The target was a SnoaL-like domain-containing protein from Actinomycetes: MSENKRTVERYLDGFRKNDHAQILSCLTDDITWTVYGAFKLSGKQAYDEAIDGPGFIQPPTLDLVRMVEQDDVIMAELTGEARRTDGSVMRMSMAEVFVMRGGLIAERRAWVIELKENDHR

The starting binder was a 119-residue nanobody: EVQLLESGGGEVQPGGSLRLSCAASGFDFGNPLISWYRQAPGKQREWVSVIVSSGGTDYAESVKGRFTISRDNAKNTLYLQMSSLRAEDTAVYYCAKIFIYWNLYEIYWGQGTLVTVKP

Predicted starting complex, target first:
């Protein structure tokens, strides 16, 4: 497994542990995070403030389906479920692009699509 | 329940200024993200600006240097100070609350306030 894939795996593991220091150690100082249709953020401080929040009851399940790499770019396919504070369940399909620099994540671009009840059953 | 009420829209001459307000309730205003979006007639809704709890801000390139996002935590209110307004800034402006949990997010939208910059 490449150094870049190891960095992304360590980054995802940090989320599973809710370990902010581990997550931030995987990023460049000038990290940019785009969630298409939602927001853009720059820098580790803004990133740290945005990586968890009170909208959900418990950590979502997140399954890494596959990860592919070409040059300095990693694409990851993920699925997941999250429970909202009102008890409803959000099912998701996610695609993320990580642009790597020096073995660290310099750019994260994400597409997060909520699946409707009948989608891909 | 998350509630967002925008106000402060109106008509203005080119080069003028307006301040938009967004009264928020139903969540911890200091965390997580609160943003402004806009939708011009016949166009898709686009992101304008975001502020994080520590005061960090980001802006769409088209408004950078002209718009300033800010917040008053005591009043649970988000502001967008708009200056040097141009005709292309005419749009319905929406306040939005973004809840994030690591890779997952949900957006709650306000009802919008109309800004018209006269040609």
């Amino acid at each position: 497994m490449s150094e870049n894939k190891r960095t992304v795996e360590r980054y995802l593991d940090g989320f599973r542990k809710n370990d902010h220091a581990q997550i931030l150690s995987c990023l460049t100082d000038d990290i940019t995070w785009t969630v298409y249709g939602a927001f853009k953020l720059s820098g580790k401080q803004a990133y740290d403030e945005a990586i968890d929040g009170p909208g959900f009851i418990q950590p979502p399940t997140l399954d890494l389906v596959r990860m592919v790499e070409q040059d300095d770019v990693i694409m990851a396919e993920l699925t997941g479920e999250a429970r909202r504070t009102d008890g409803s369940v959000m099912r998701m399909s996610m695609a993320e692009v990580f642009v790597m620099r020096g073995g660290l994540i310099a750019e994260r671009r994400a597409w997060v699509i909520e699946l409707k009840e009948n989608d891909h059953r | 329940e998350v509630q967002l009420l925008e106000s402060g829209g109106g008509e203005v001459q080119p080069g003028g200024s307006l301040r938009l307000s967004c009264a928020a309730s139903g969540f911890d205003f200091g965390n997580p993200l609160i943003s402004w979006y806009r939708q011009a007639p016949g166009k898709q809704r686009e992101w304008v600006s975001v502020i994080v709890s520590s005061g960090g801000t980001d802006y769409a390139e088209s408004v950078k240097g002209r718009f300033t996002i800010s917040r008053d935590n005591a009043k649970n209110t988000l502001y967008l100070q708009m200056s040097s307004l141009r005709a292309e800034d005419t749009a319905v402006y929406y306040c939005a609350k973004i809840f994030i949990y690591w890779n997952l997010y949900e957006i709650y939208w306000g009802q919008g306030t109309l800004v018209t910059v006269k040609p």

The site took in a target strand around Phe39, a helix carrying Glu49, the loop from Asp52 to Pro60, and a largely hydrophobic region including Phe15, Leu62 and Met94. Numbering runs sequentially along each chain, without an antibody scheme. All structures and effects on binding were computational predictions, not measurements. Each step was compared with the reference, the best design up to that point.

The first step changed tryptophan 102 to serine in CDR3, which would probably leave binding untouched. Serine still met the target's Phe15 and Pro60, but gave up Leu62 and a backbone hydrogen bond with Ile51. New contacts elsewhere, including a hydrogen bond from binder Ser54 to target Gln45, may have compensated. The start remained the reference.

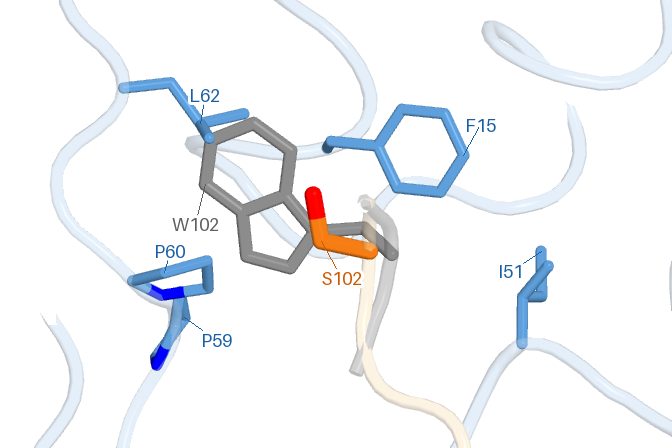
Tryptophan 102 to serine is shown with the old side chain gray, the new one orange, and target Phe15, Ile51, Pro60 and Leu62 blue. Here and below, any dashes link polar atoms that lie close in one sampled model; only those that persist from model to model count as bonds in the text.

As I read the prediction, valine 52 to arginine with serine 54 to alanine was a loss for binding. In CDR2, valine had rested against the target's Ala46 and Glu49, while serine hydrogen-bonded to that glutamate. The variant could not be placed reliably, so crowding by arginine and loss of the hydroxyl were only plausible explanations. Neither substitution was kept.

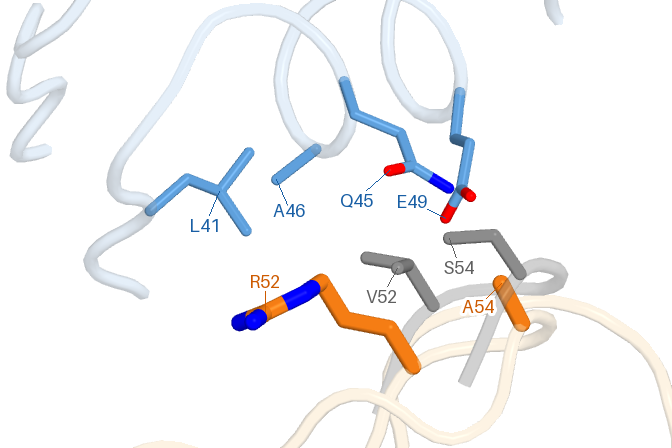
Valine 52 to arginine and serine 54 to alanine are shown near target Leu41, Gln45, Ala46 and Glu49.

All told, the tyrosine 101 to glycine variant was predicted to bind more weakly, and was dropped. The CDR3 ring had lain along the target loop, touching Asp52, Phe56, Gln58, Pro59 and Pro60. No trustworthy arrangement emerged with glycine, which removed the side chain and may have made CDR3 too flexible.

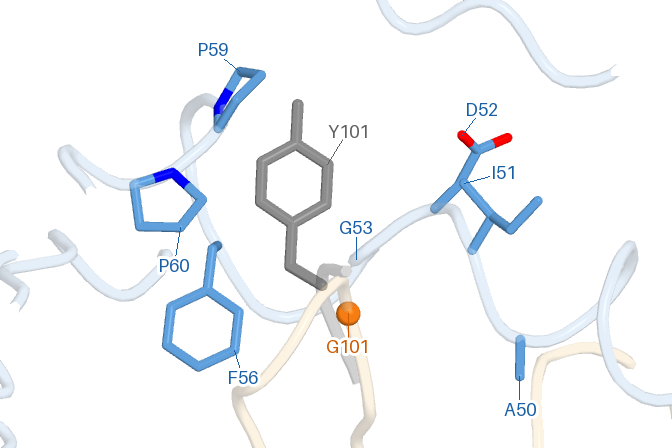
Tyrosine 101 to glycine is shown beside target Asp52, Phe56, Pro59 and Pro60.

With tyrosine 105 to phenylalanine, the modelled complex held about as well as before, and the reference stood. This CDR3 ring stayed against the target's Val35 and Ala38, though it lost Val112. The hydroxyl apparently added little among these nonpolar neighbours.

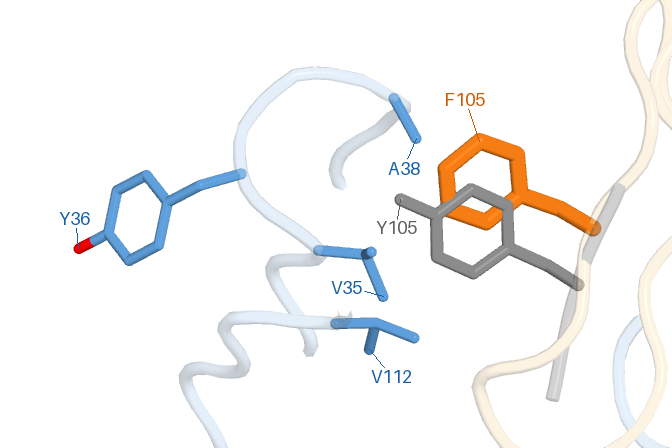
Tyrosine 105 to phenylalanine is shown beside target Val35, Ala38 and Val112.

Combining tyrosine 101 to glycine with asparagine 103 to aspartate made predicted binding weaker, and the pair was set aside. In CDR3, Asn103 had hydrogen-bonded to the target's Glu96 and Arg108, so aspartate might have been repelled by the glutamate. But the placement was uncertain, and glycine alone had already been unfavorable, leaving aspartate's share unknown.

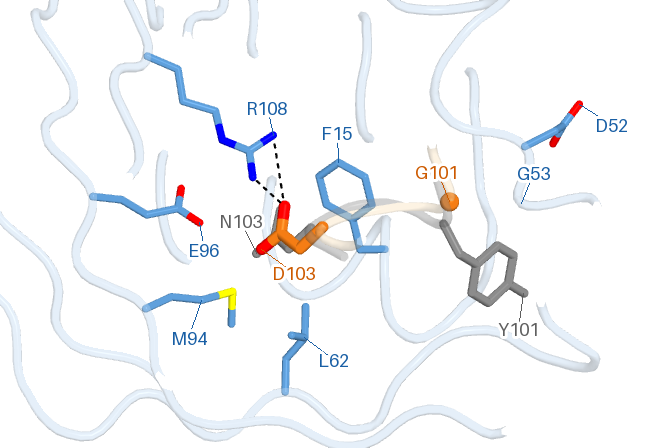
Tyrosine 101 to glycine and asparagine 103 to aspartate are shown with target Asp52, Met94, Glu96 and Arg108.

The next step paired phenylalanine 99 to histidine with tyrosine 105 to tryptophan, which would be expected to compromise binding. Neither residue at CDR3 position 99 touched the target steadily, and tryptophan kept tyrosine's partners. However, the backbone hydrogen bond between binder Ile100 and target Gly53 disappeared, as did the packing of framework Tyr37 against target Ala38. That suggested a shift in seating, attributable to either substitution, and neither was retained.

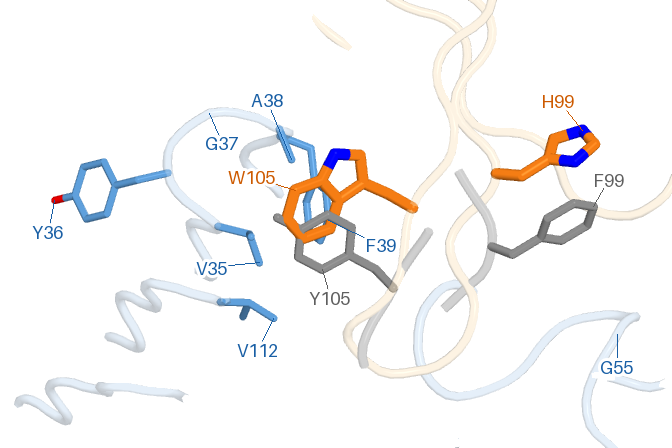
Phenylalanine 99 to histidine and tyrosine 105 to tryptophan are shown with target Val35, Ala38, Phe39 and Val112.

I read serine 54 to glutamate with tyrosine 105 to phenylalanine as a predicted loss, leaving the reference in place. Binder position 54 gave up its hydrogen bonds to target Glu49, and neighbouring Ser53 lost its backbone bond to the same residue. Since phenylalanine alone had been neutral, the likely cause was placing one carboxylate beside another.

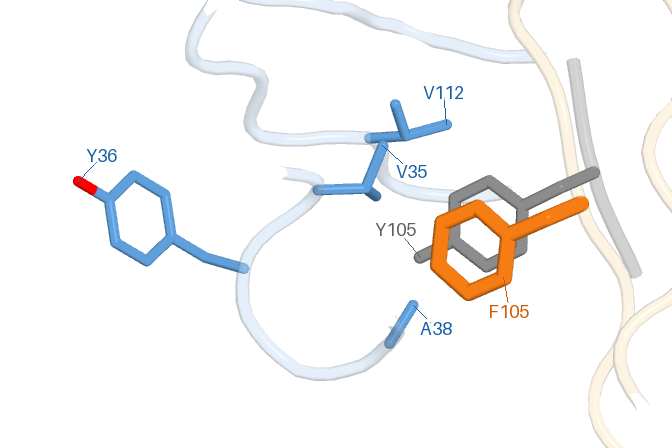
Tyrosine 105 to phenylalanine is shown with target Val35, Tyr36, Ala38 and Val112.

Overall, the tyrosine 101 to asparagine variant was computed to bind more strongly, and became the reference. Asparagine kept only Phe56 of the ring's target partners, while binder Phe99 picked up target Pro54. These contacts did not readily explain the gain, but the position evidently could do without a ring.

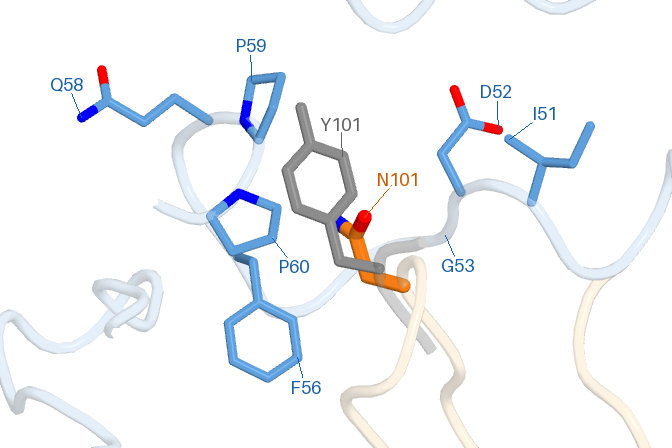
Tyrosine 101 to asparagine is shown beside target Asp52, Phe56, Gln58 and Pro60.

Owing to phenylalanine 99 to valine and asparagine 103 to phenylalanine, the modelled complex strengthened, and both were carried forward. Binder Phe103 traded hydrogen bonds to the target's Glu96 and Arg108 for packing against them, kept Met94, and reached Leu12, Phe15 and Leu62. Valine settled against target Gly53 and Phe56. Filling a hydrophobic recess with a ring seemed a reasonable explanation, though neither substitution was tested alone.

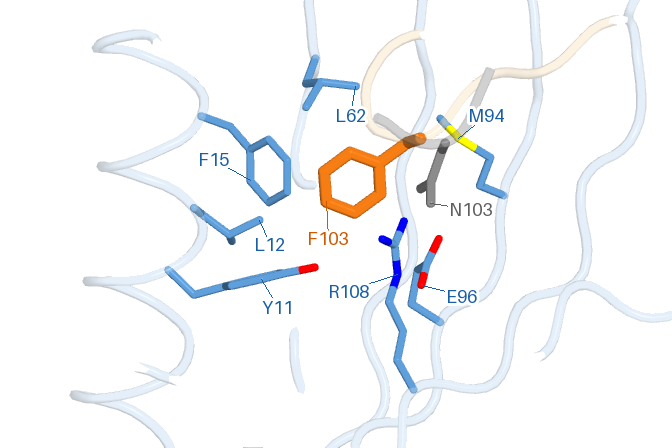
Asparagine 103 to phenylalanine is shown among target Leu12, Phe15, Leu62, Met94, Glu96 and Arg108.

Asparagine 101 to tryptophan with glutamate 106 to leucine made predicted binding far weaker, and both were discarded. Asparagine had by then acquired a hydrogen bond to the target's Gln58 backbone, whereas tryptophan only grazed Phe56 and Ala82. Further along CDR3, leucine kept target Met90 but lost the salt bridge to Arg84. A poorly fitting indole, the missing charge pair, or both could have been responsible.

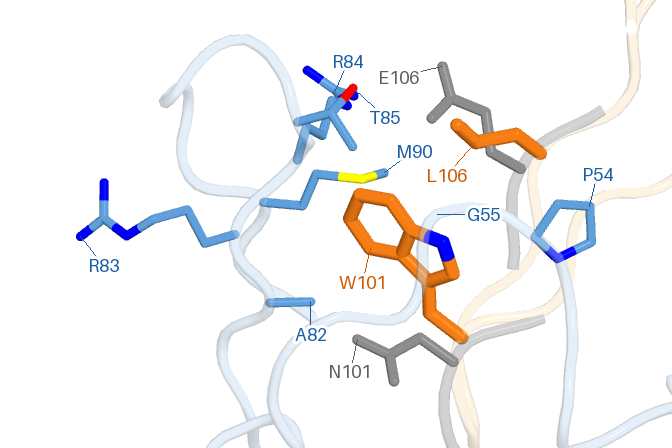
Asparagine 101 to tryptophan and glutamate 106 to leucine are shown near target Ala82, Arg84 and Met90.

Then came asparagine 101 to phenylalanine with tryptophan 102 to tyrosine, which would be expected to improve binding. Phenylalanine spread across the target's Asp52, Phe56, Gln58, Pro60 and Ala82. Tyrosine preserved the backbone bonds to target Ile51 and Arg108 and added hydrogen bonds to Asp52 and Gln58. A ring tipped with a hydroxyl may have suited that partly polar pocket, but the credit belonged to the pair, which entered the reference.

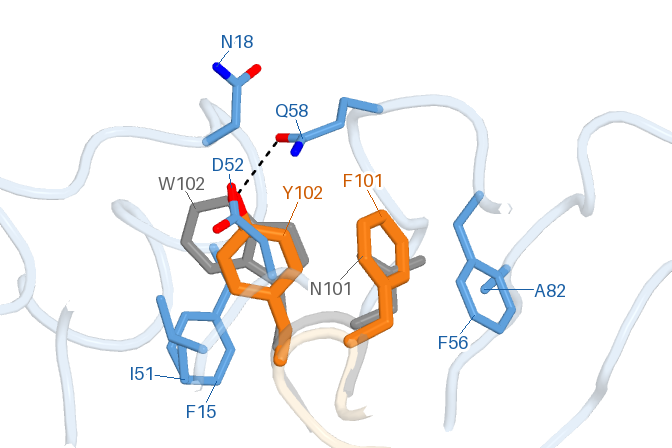
Asparagine 101 to phenylalanine and tryptophan 102 to tyrosine are shown with target Phe15, Asp52, Phe56 and Gln58.

To my eye, serine 53 to glycine with phenylalanine 101 to tyrosine was a non-event for predicted binding. Glycine lost the side-chain hydrogen bond to target Glu49 but kept the backbone one. Tyrosine bonded to the target's Gln58 backbone while binder Tyr102 lost its bond to that residue, perhaps an even exchange. The reference did not change.

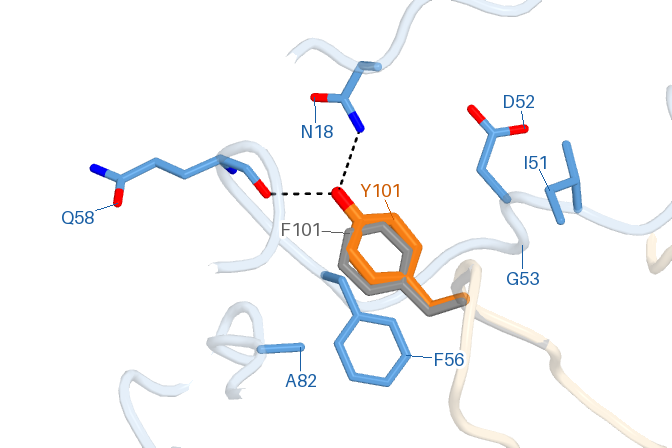
Phenylalanine 101 to tyrosine is shown beside target Asp52, Phe56, Gln58 and Ala82.

All told, the variant with valine 50 to asparagine and serine 53 to isoleucine was predicted to bind more strongly, and took over as the reference. In CDR2, asparagine replaced a nonpolar contact with target Leu41 by a hydrogen bond to the Lys40 backbone. Isoleucine retained the backbone bond to target Glu49 and lay against that residue. Either satisfying a polar group on the strand or adding packing could have helped.

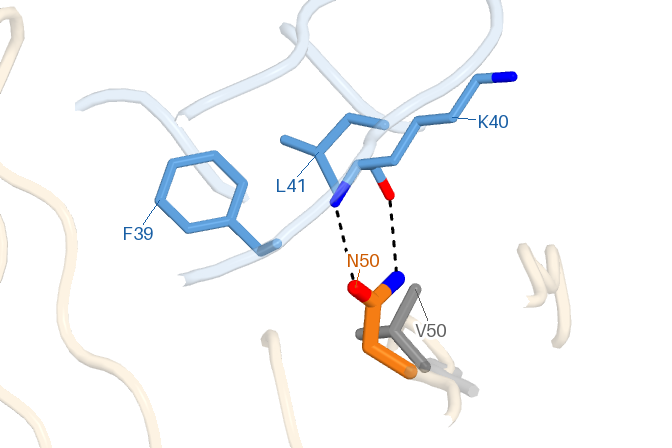
Valine 50 to asparagine is shown beside target Phe39, Lys40 and Leu41.

Following leucine 33 to arginine and phenylalanine 101 to leucine, the modelled complex weakened greatly, and the pair was rejected. In CDR1, arginine kept target Leu41 and reached Ala50 but lost Phe39, bringing a charge into nonpolar surroundings. Binder Leu101 touched only the target's Gly53 and Phe56. Because asparagine had fared well at 101 with little contact, I suspected the arginine, although this step could not separate them.

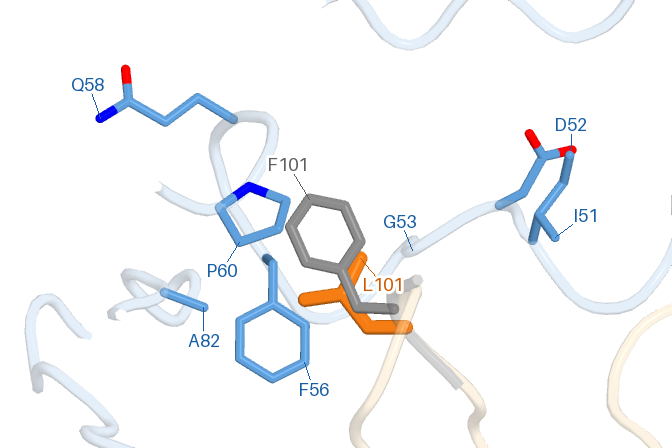
Phenylalanine 101 to leucine is shown with target Asp52, Gly53, Phe56, Gln58 and Pro60.

Tyrosine 102 to tryptophan with phenylalanine 103 to isoleucine made computed binding weaker, so the reference held. Tryptophan packed broadly but lacked the hydrogen bonds tyrosine made to the target's Asn18, Asp52, Gln58 and Arg108. Isoleucine kept target Leu62 and Met94 without reaching Pro60, Gly80 or Met92. Lost polar bonds and a less well filled recess may both have mattered.

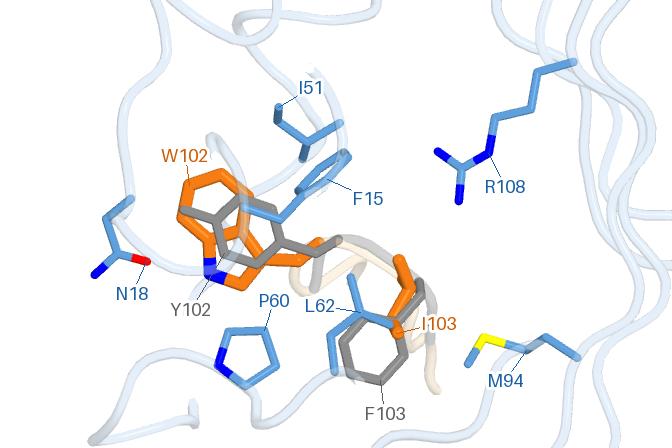
Tyrosine 102 to tryptophan and phenylalanine 103 to isoleucine are shown among target Phe15, Asn18, Pro60, Leu62 and Met94.

Another step joined serine 54 to lysine with tyrosine 102 to glutamate, which would be expected to impair binding. Lysine kept the backbone bond to target Glu49, but lost serine's side-chain bond and formed no salt bridge. Glutamate surrendered much of tyrosine's packing and hydrogen bonding and sat close to target Asp52, where repulsion was likely. Neither was adopted.

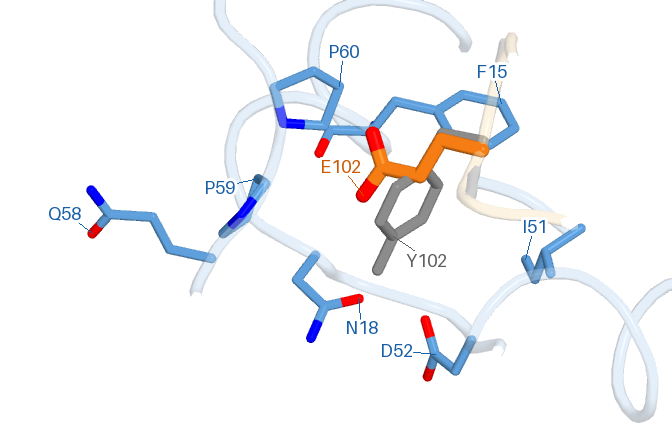
Tyrosine 102 to glutamate is shown near target Phe15, Ile51, Asp52 and Pro60.

The best design came from the thirteenth step and was predicted to bind far better than the start: EVQLLESGGGEVQPGGSLRLSCAASGFDFGNPLISWYRQAPGKQREWVSNIVISGGTDYAESVKGRFTISRDNAKNTLYLQMSSLRAEDTAVYYCAKIVIFYFLYEIYWGQGTLVTVKP

It differed from the start by carrying Asn50, Ile53, Val99, Phe101, Tyr102 and Phe103, and its interface was modelled with confidence.

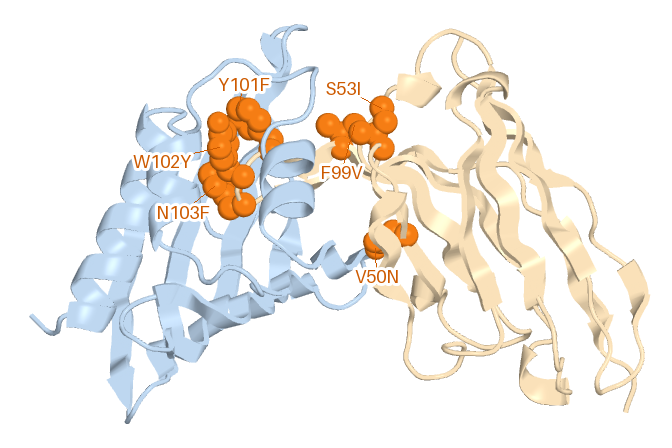
The whole final complex is shown with the target pale blue, the binder pale orange, and side chains that differ from the start as orange spheres.

The predictions favored a binder whose CDR3 carried most of the interface. Binder Phe103 lay against the target's Leu62, Met92 and Met94, while Tyr102 combined packing on target Phe15 with hydrogen bonds to Asn18, Asp52 and Gln58. Binder position 101 accepted phenylalanine, tyrosine or asparagine, and 105 took tyrosine or phenylalanine. The best design also kept hydrophobic Leu33 and Ile100 against target Phe39, and acidic Glu106 opposite target Arg84. In CDR2, the favored combination was an amide at 50 for the target's Lys40 backbone, with isoleucine at 53 and a small hydroxyl at 54 for its Glu49.

The clearest thing to avoid was glycine at binder position 101. On the less certain evidence of paired substitutions, the predictions also disfavored acidic side chains facing the target's Glu49 or Asp52, arginine at binder positions 33 or 52, tryptophan at 101 or 105, and removal of the charge at 106.